The target is an AlpA-family transcriptional regulator from Comamonadaceae, possibly a single domain of the full protein.

Target sequence: MNMQASTALPPVHRISTACEKLAISRATIYRMAKAGTIEIIKVGKGSARVTDASLRQLLTSKIVAPD

Starting binder, a 94-residue minibinder: DEELSLDDALDFVFMEAVEAWSKVEKRIKSKKIASAVEDRFFAKVEGIPDNEVMRIFRNFEKQGLSYEEIREKLVEIFEEIAENILKEVEKELQ

The two are predicted to dock like this:
Amino acid sequence: MNMQASTALPPVHRISTACEKLAISRATIYRMAKAGTIEIIKVGKGSARVTDASLRQLLTSKIVAPD
Amino acid sequence: DEELSLDDALDFVFMEAVEAWSKVEKRIKSKKIASAVEDRFFAKVEGIPDNEVMRIFRNFEKQGLSYEEIREKLVEIFEEIAENILKEVEKELQ
Repeated sequence: MNMQASTALPPVHRISTACEKLAISRATIYRMAKAGTIEIIKVGKGSARVTDASLRQLLTSKIVAPD
Repeated sequence: DEELSLDDALDFVFMEAVEAWSKVEKRIKSKKIASAVEDRFFAKVEGIPDNEVMRIFRNFEKQGLSYEEIREKLVEIFEEIAENILKEVEKELQ
């Protein structure tokens, strides 16, 4: 099947991948999601993914947040 | 051919723990108490060994429970855990 980039779904990451990239615990990721700091979506039977956009926004805000 | 990976099981457990916490948190008026309970609750959830997480799902699948039924049972279990922690924190802060 084709996953053509021109009409592709927004990229997402496994929670374990986000934990590795951010060097934080799973508990912290889910607490951040509850607080609205990061966006998690459910896929399939209850699996969770972090949206790439929210992950990038979080990392960008940490770099430039100090005004 | 993964039926239920550890990642999937952990996602399931943590999502239902957050759901359960949301229900209990609504009943806690003190932000100081709520913060203390939240910290202990999620530390306890994080402390569940991976093999225990997998065992829970294998046992529920053996019973023939649907994922919705498993979700409901997990929320009930986590609510009870959070309620017990609340009682401990309230007792300590009297």

The site on the target is rich in positive charge. Its helices present Arg26, Arg31 and Lys34 alongside Ile15, Ser16, Ala27 and Tyr30. Strands contribute Ile40, Lys42, Ser47, Ala48 and Arg49, and loops add Arg14, Ser25 and Lys45. The starting binder faced this surface mainly with its first two helices.

All structures and binding effects described here were computed, and none was measured. At each step, edits were made to the best design so far, called the reference, and the variant was compared with it.

## Step 1: D7Q, F12E and E25W

With D7Q, F12E and E25W, all in the binder's first helix, computed binding went down. Asp7 had formed salt bridges with the target's Arg14 and Arg26 and a hydrogen bond with Ser16. Binder Phe12 had rested against target Gly46, and binder Glu25 had paired with target Lys34.

The variant could not be placed reliably on the target, so its new contacts are unknown. Removing acids that faced basic residues is a plausible cause, though no edit was tested alone. The starting design remained the reference.

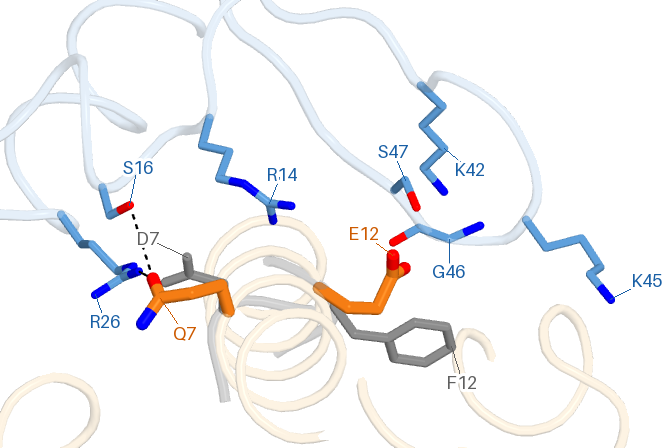
D7Q and F12E near target Arg14, Ser16, Arg26 and Gly46, with old side chains in gray, new ones in orange and target residues in blue. These views use one predicted model apiece and draw its polar contacts as dashes; the discussion ignores those that don't recur across predictions.

## Step 2: E25Q and Y67N

The variant carrying E25Q and Y67N was predicted to bind more weakly. Glutamine preserves the shape of the binder's Glu25 but lacks the charge for a salt bridge with the target's Lys34. In the binder's fourth helix, asparagine replaced a tyrosine ring that had lain against target Lys45. No trustworthy arrangement of the complex emerged, and either loss could have mattered. Both edits were dropped.

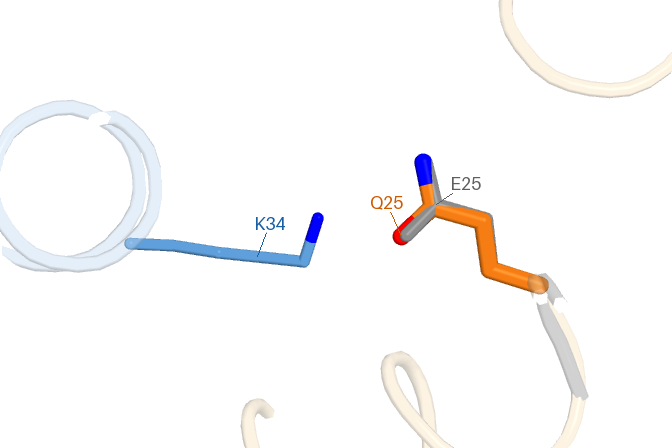
E25Q beside target Lys34, with the variant laid onto the earlier design's pose.

## Step 3: L10E, F14E and F42D

Predicted affinity was far lower after L10E, F14E and F42D. On the binder's first helix, Leu10 had leaned on the target's Arg26, while Phe14 covered Arg26, Ala27 and Tyr30. On its second helix, Phe42 had sat against target Arg31.

Acids might seem natural partners for arginines, but an arginine also has a hydrocarbon stem and a flat end that nonpolar groups can cover. Giving up that coverage probably cost more than the added charge returned, although the variant's position was too uncertain to check. The reference was unchanged.

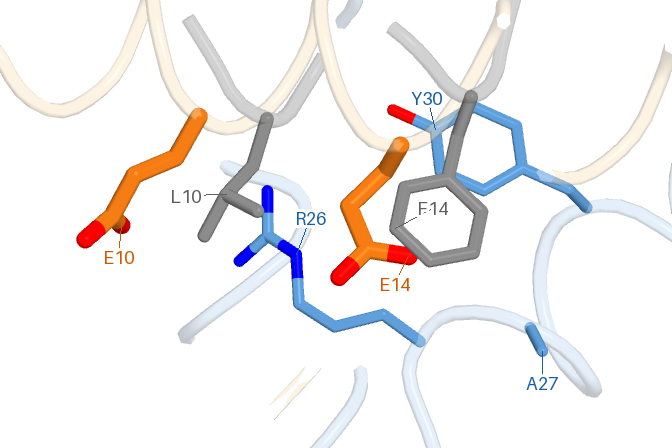
F14E and L10E next to target Arg26, Ala27 and Tyr30.

## Step 4: F12I, V18D and D39E

Combining F12I, V18D and D39E lowered computed binding. In the reference, the binder's Phe12 touched target Gly46, its Val18 nestled against Tyr30 and Lys34, and its Asp39 formed a salt bridge with Arg31.

Again there was no dependable model of the complex. V18D was the sharpest chemical change, putting a charge into a nonpolar contact, but the smaller residue at 12 or the longer acid at 39 could also have been responsible. None was kept.

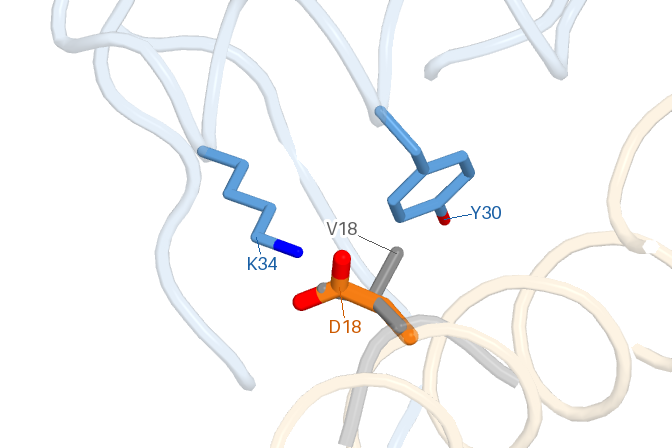
V18D beside target Tyr30 and Lys34.

## Step 5: E2P and S22T

With E2P and S22T, the binder was predicted to bind more tightly. Position 2, in a loop at the start of the binder, made no lasting contact with the target as either glutamate or proline. Position 22, in the first helix, only grazed the target's Lys34 before and after. The contacts do not explain the gain. Both edits were carried forward in the new reference.

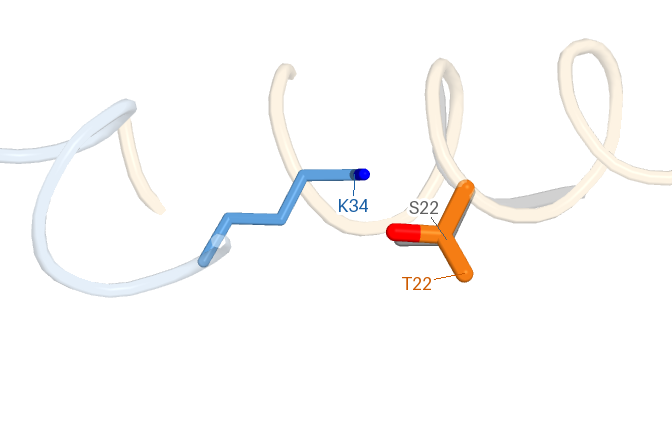
S22T near target Lys34.

## Step 6: F14I

The single edit F14I gave lower predicted affinity. Isoleucine reached the same target residues as phenylalanine: Arg26, Ala27 and Tyr30. Nearby, the binder's Asp11 gained contact with target Ile15 but lost its hold on Ala48, including a backbone hydrogen bond, and binder Trp21 came away from Lys34.

A flat ring probably fills the space by Arg26 and Tyr30 better than a smaller, branched side chain does. Touching the same neighbors does not guarantee an equally good fit, and Phe14 stayed.

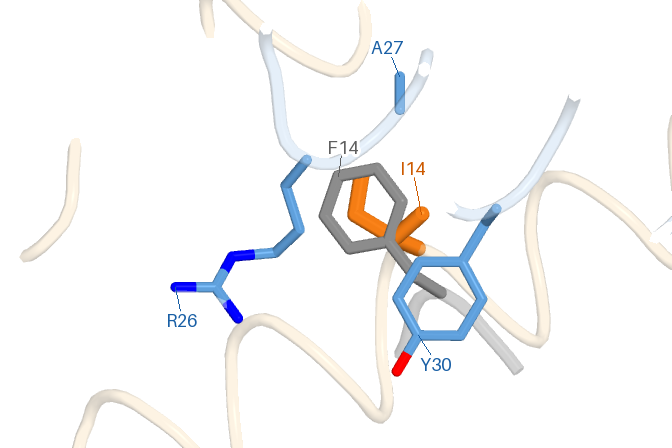
F14I among target Arg26, Ala27 and Tyr30.

## Step 7: D8Y

Computed binding fell sharply with D8Y alone. The binder's Asp8, early in the first helix, had made a hydrogen bond with the target's Ser47. With tyrosine there, no convincing bound position was found.

The edit removed a negative charge close to a basic surface and put a bulky ring in its place. Either change could explain why this position appears to suit a small acid. Asp8 was retained.

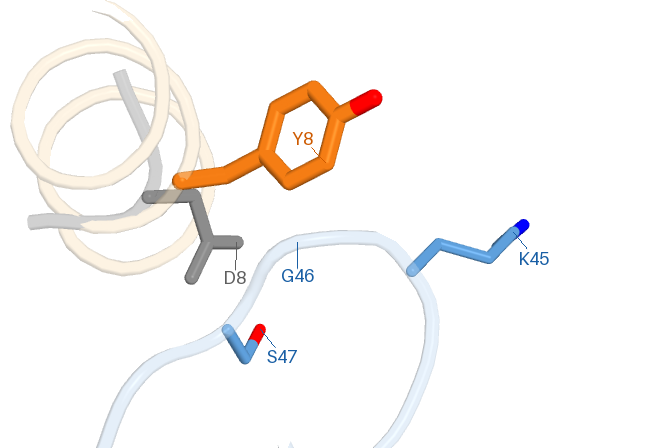
D8Y near target Lys45, Gly46 and Ser47.

## Step 8: L10I, F42W and I56M

Together, L10I, F42W and I56M raised predicted affinity. The binder's Ile10 lay against target Arg26, as leucine had. Trp42 kept the old phenylalanine's contact with Arg31 and extended to Ala27. Position 56, in the binder's third helix, had no persistent target contact in either form.

Elsewhere, binder Asp8 gained salt bridges with target Arg14 and Arg49, and Asp11 met Ile15. Hydrogen bonds from binder Asp11 and Glu46 to the backbones of target Ala48 and Ala27 were lost, as was the contact between binder Phe12 and Gly46. The broader ring and the new charge pairs may have helped, but this step cannot divide the credit. All three edits entered the reference.

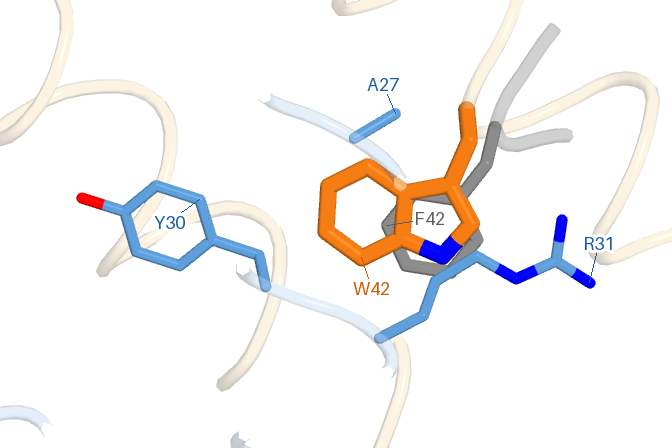
F42W beside target Ala27, Tyr30 and Arg31.

## Step 9: F14M, M15E and K62S

The design with F14M, M15E and K62S was predicted to bind far more weakly. Methionine at binder position 14 still touched the target's Arg26, Ala27 and Tyr30. Its neighbor Met15 had spanned target Tyr30, Lys42 and Ala48, whereas glutamate kept Tyr30, formed a salt bridge with Lys42 and let go of Ala48. Position 62, in the third helix, had no steady partner on the target.

Binder Asp8 also lost its salt bridges, and Glu46 lost a hydrogen bond to the backbone of target Arg26. Weakening adjacent nonpolar positions may have loosened the wider interface. The edits were discarded.

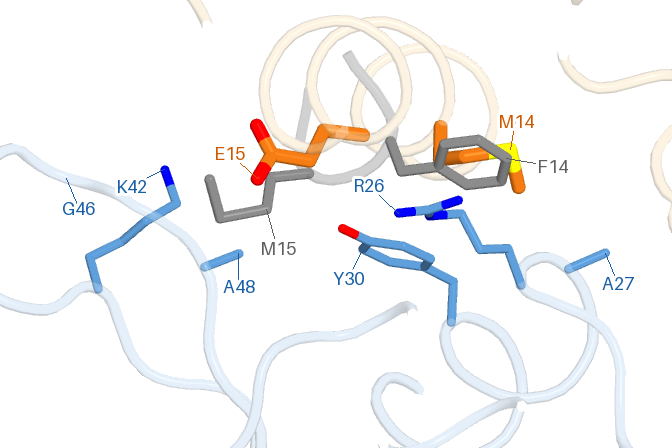
M15E and F14M facing target Arg26, Ala27, Tyr30, Lys42 and Ala48.

## Step 10: M15E and D50E

Pairing M15E with D50E sent computed binding down. The binder's Glu15 touched target Tyr30 and Lys42, forming a salt bridge with the lysine, but did not reach Ala48 as methionine had. Position 50, in the third helix, made no regular target contact with either acid.

Binder Asp8 traded its hydrogen bond with Ser47 for contact with Gly46, and Trp21 left target Lys34. The new salt bridge apparently did not make up for these losses, and the reference stood.

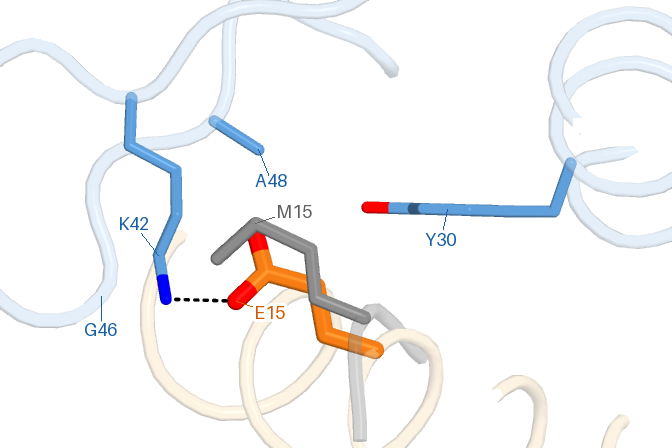
M15E near target Tyr30, Lys42, Gly46 and Ala48.

## Step 11: W21M, E25D and E46M

Predicted affinity was lower with W21M, E25D and E46M. The binder's Met21 still touched target Lys34, and Asp25 preserved the salt bridge to it. In the second helix, Met46 settled against target Ala27 and Tyr30, replacing glutamate's hydrogen bond to the Arg26 backbone.

The binder gained contacts with target Gly46, Ile40 and Lys42, but its Asp7 lost Arg14, Ser16 and Arg26. This suggests a shift that sacrificed a polar anchor, though which edit caused it is unclear. None was carried forward.

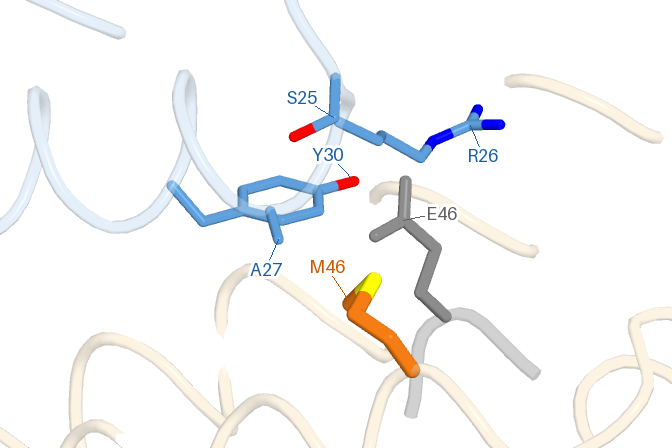
E46M beside target Ser25, Arg26, Ala27 and Tyr30.

## Step 12: D39R and E46M

D39R and E46M, both in the binder's second helix, produced a large drop in computed binding. Asp39 had paired with the target's Arg31, and Glu46 had hydrogen-bonded to the backbone of Arg26.

The variant had no reliable placement. An arginine facing Arg31 would be expected to turn attraction into repulsion, and methionine cannot replace glutamate's hydrogen bond. Their separate costs are unknown, and both acids stayed.

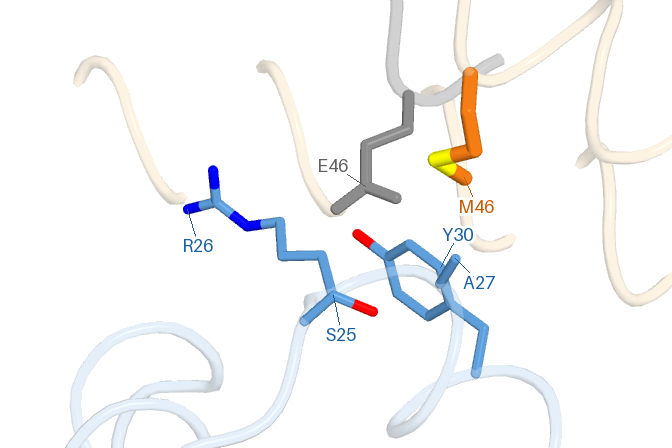
E46M near target Ser25, Arg26, Ala27 and Tyr30.

## Step 13: M15E

On its own, M15E was predicted to weaken binding. Glutamate again touched the target's Tyr30 and formed a salt bridge with Lys42, while losing methionine's contact with Ala48. Binder Asp11 also parted from Ala48, and Asp8 exchanged its Ser47 hydrogen bond for contact with Gly46.

This isolated the edit. A charged group must shed water to enter an interface, and pairing with a flexible lysine probably did not repay that cost or the lost nonpolar contact. Met15 was kept.

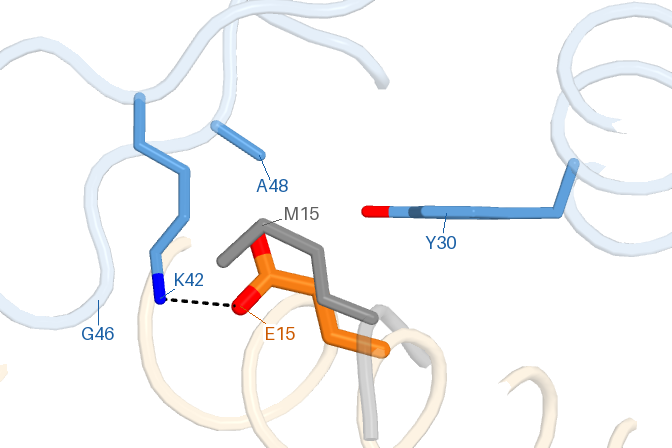
M15E among target Tyr30, Lys42, Gly46 and Ala48.

## Step 14: V18L

Computed binding went up with V18L. In the reference, the binder's Val18 touched target Tyr30, while the longer leucine lay against Lys34 instead. Binder Met15 gained target Ile40, and Glu46 gained Ala27. Binder Asp11 lost its close packing with Tyr30, and Phe14 lost Ala27.

Leucine may cover the hydrocarbon stem of the lysine better, and it generally suits a helix more than valine does. This variant became the reference.

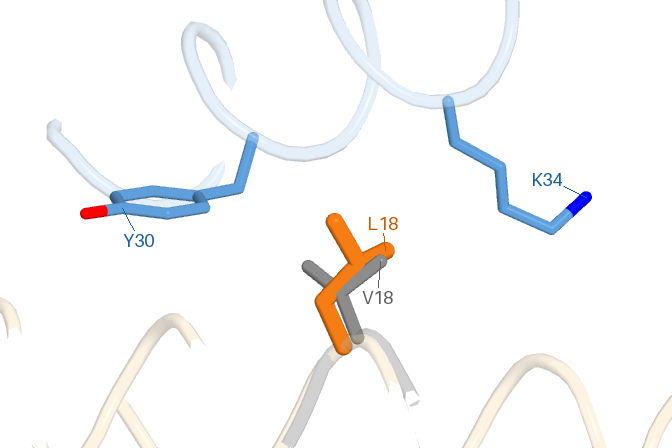
V18L next to target Tyr30 and Lys34.

## Step 15: I10V, M15E and E38S

After I10V, M15E and E38S, predicted affinity was far lower. The binder's Val10 still met target Arg26, with a smaller side chain. Glu15 kept Tyr30 and Lys42 but lost methionine's contacts with Ile40 and Ala48, this time without a salt bridge. In the second helix, Ser38 offered only a hydrogen bond to target Arg31, where glutamate had supplied both packing and a charge pair.

Each edit plausibly thinned the interface, and new contacts from binder Asp8 to Gly46 and Phe14 to Ala27 did not appear to compensate. The reference was retained.

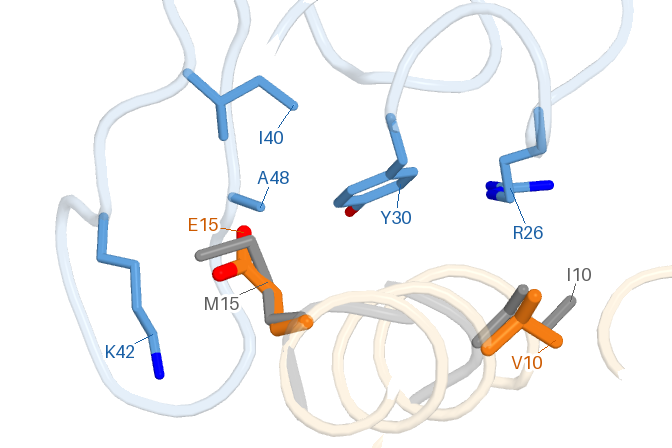
M15E and I10V near target Arg26, Tyr30, Ile40, Lys42 and Ala48.

## Step 16: F14M

With F14M alone, the binder was predicted to bind more weakly. Methionine touched the target's Arg26 and Tyr30, just as phenylalanine had, and nothing changed elsewhere, so the contacts alone do not account for the decline. Taken with F14I, the result suggests that a rigid aromatic face matters here beyond simple hydrophobicity. Phe14 remained.

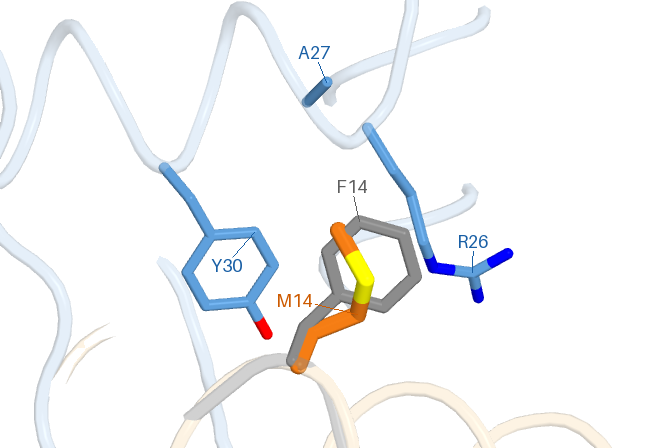
F14M beside target Arg26, Ala27 and Tyr30.

## Step 17: F14M and D50E

Computed binding went down when F14M was combined with D50E. The binder's Met14 again lay against target Arg26 and Tyr30, and Glu50 brushed Arg26, which aspartate had not steadily reached. Binder Glu46 moved its hydrogen bond from the Arg26 backbone to target Ser25, and binder Arg71 gained one to the backbone of Lys45.

These peripheral additions did not seem to offset the missing ring, and neither edit was kept.

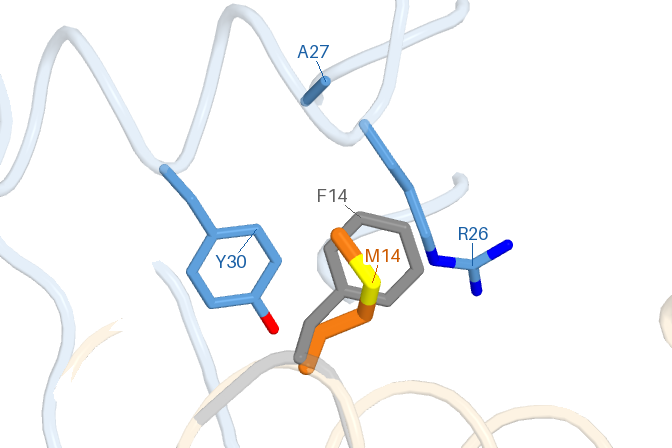
F14M facing target Arg26, Ala27 and Tyr30.

## Step 18: I10L

I10L, which restored the starting residue, lowered predicted affinity. Both side chains rested on the target's Arg26, but the binder's neighboring acids rearranged. Asp8 lost its salt bridge with target Arg49. Asp11 lost Ile15 and its hydrogen bond to Tyr30, turning to Ser47 and the Ala48 backbone, while Phe12 regained Gly46.

Isoleucine's shape may seat this end of the helix more favorably, which suggests that L10I contributed in step 8. Ile10 stayed.

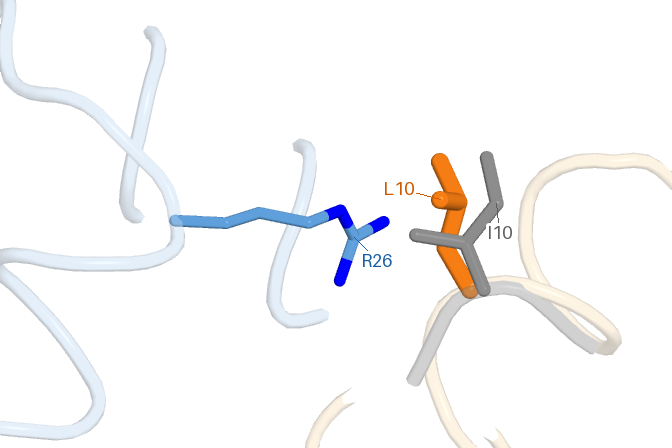
I10L beside target Arg26.

## What this target wants

The best design came from step 14 and carried E2P, L10I, V18L, S22T, F42W and I56M. It was predicted to bind far more tightly than the start, with a confidently modelled interface.

Final sequence: DPELSLDDAIDFVFMEALEAWTKVEKRIKSKKIASAVEDRFWAKVEGIPDNEVMRMFRNFEKQGLSYEEIREKLVEIFEEIAENILKEVEKELQ

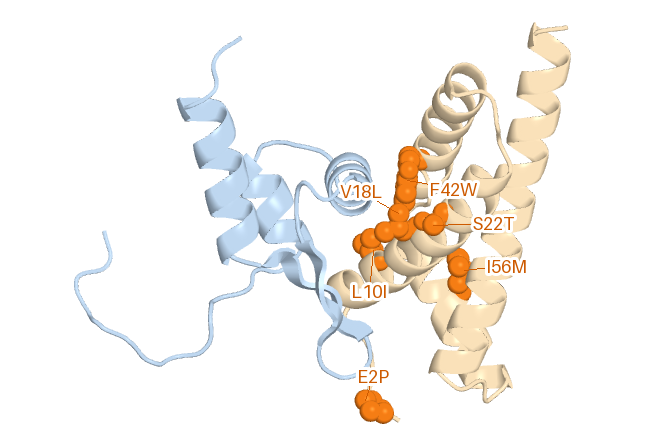
The final complex, with the target in pale blue, the binder in pale orange and side chains that differ from the start as orange spheres.

The predictions favor a nonpolar strip along the binder's first helix: isoleucine at 10 against the target's Arg26, phenylalanine at 14 against Arg26 and Tyr30, methionine at 15 across Tyr30, Ile40, Lys42 and Ala48, and leucine at 18 against Lys34. Single edits support each choice. Binder Trp21, Trp42 and Tyr67 add aromatic cover over target Lys34, Arg31 and Lys45, respectively, though they were changed only in combinations.

Around that strip, the predictions favor acids. Binder Asp7, Asp8 and Asp11 engage the cluster of target Arg14, Arg26 and Arg49, Glu25 pairs with Lys34, Glu38 and Asp39 pair with Arg31, and Glu46 bonds to the Arg26 backbone. Of these, only Asp8 was tested alone.

The changes to avoid, according to the predictions, are removing or reversing those charges, putting a bulky ring at 8, replacing the ring at 14 with an aliphatic side chain, and introducing acids into the nonpolar strip, even where a salt bridge can form.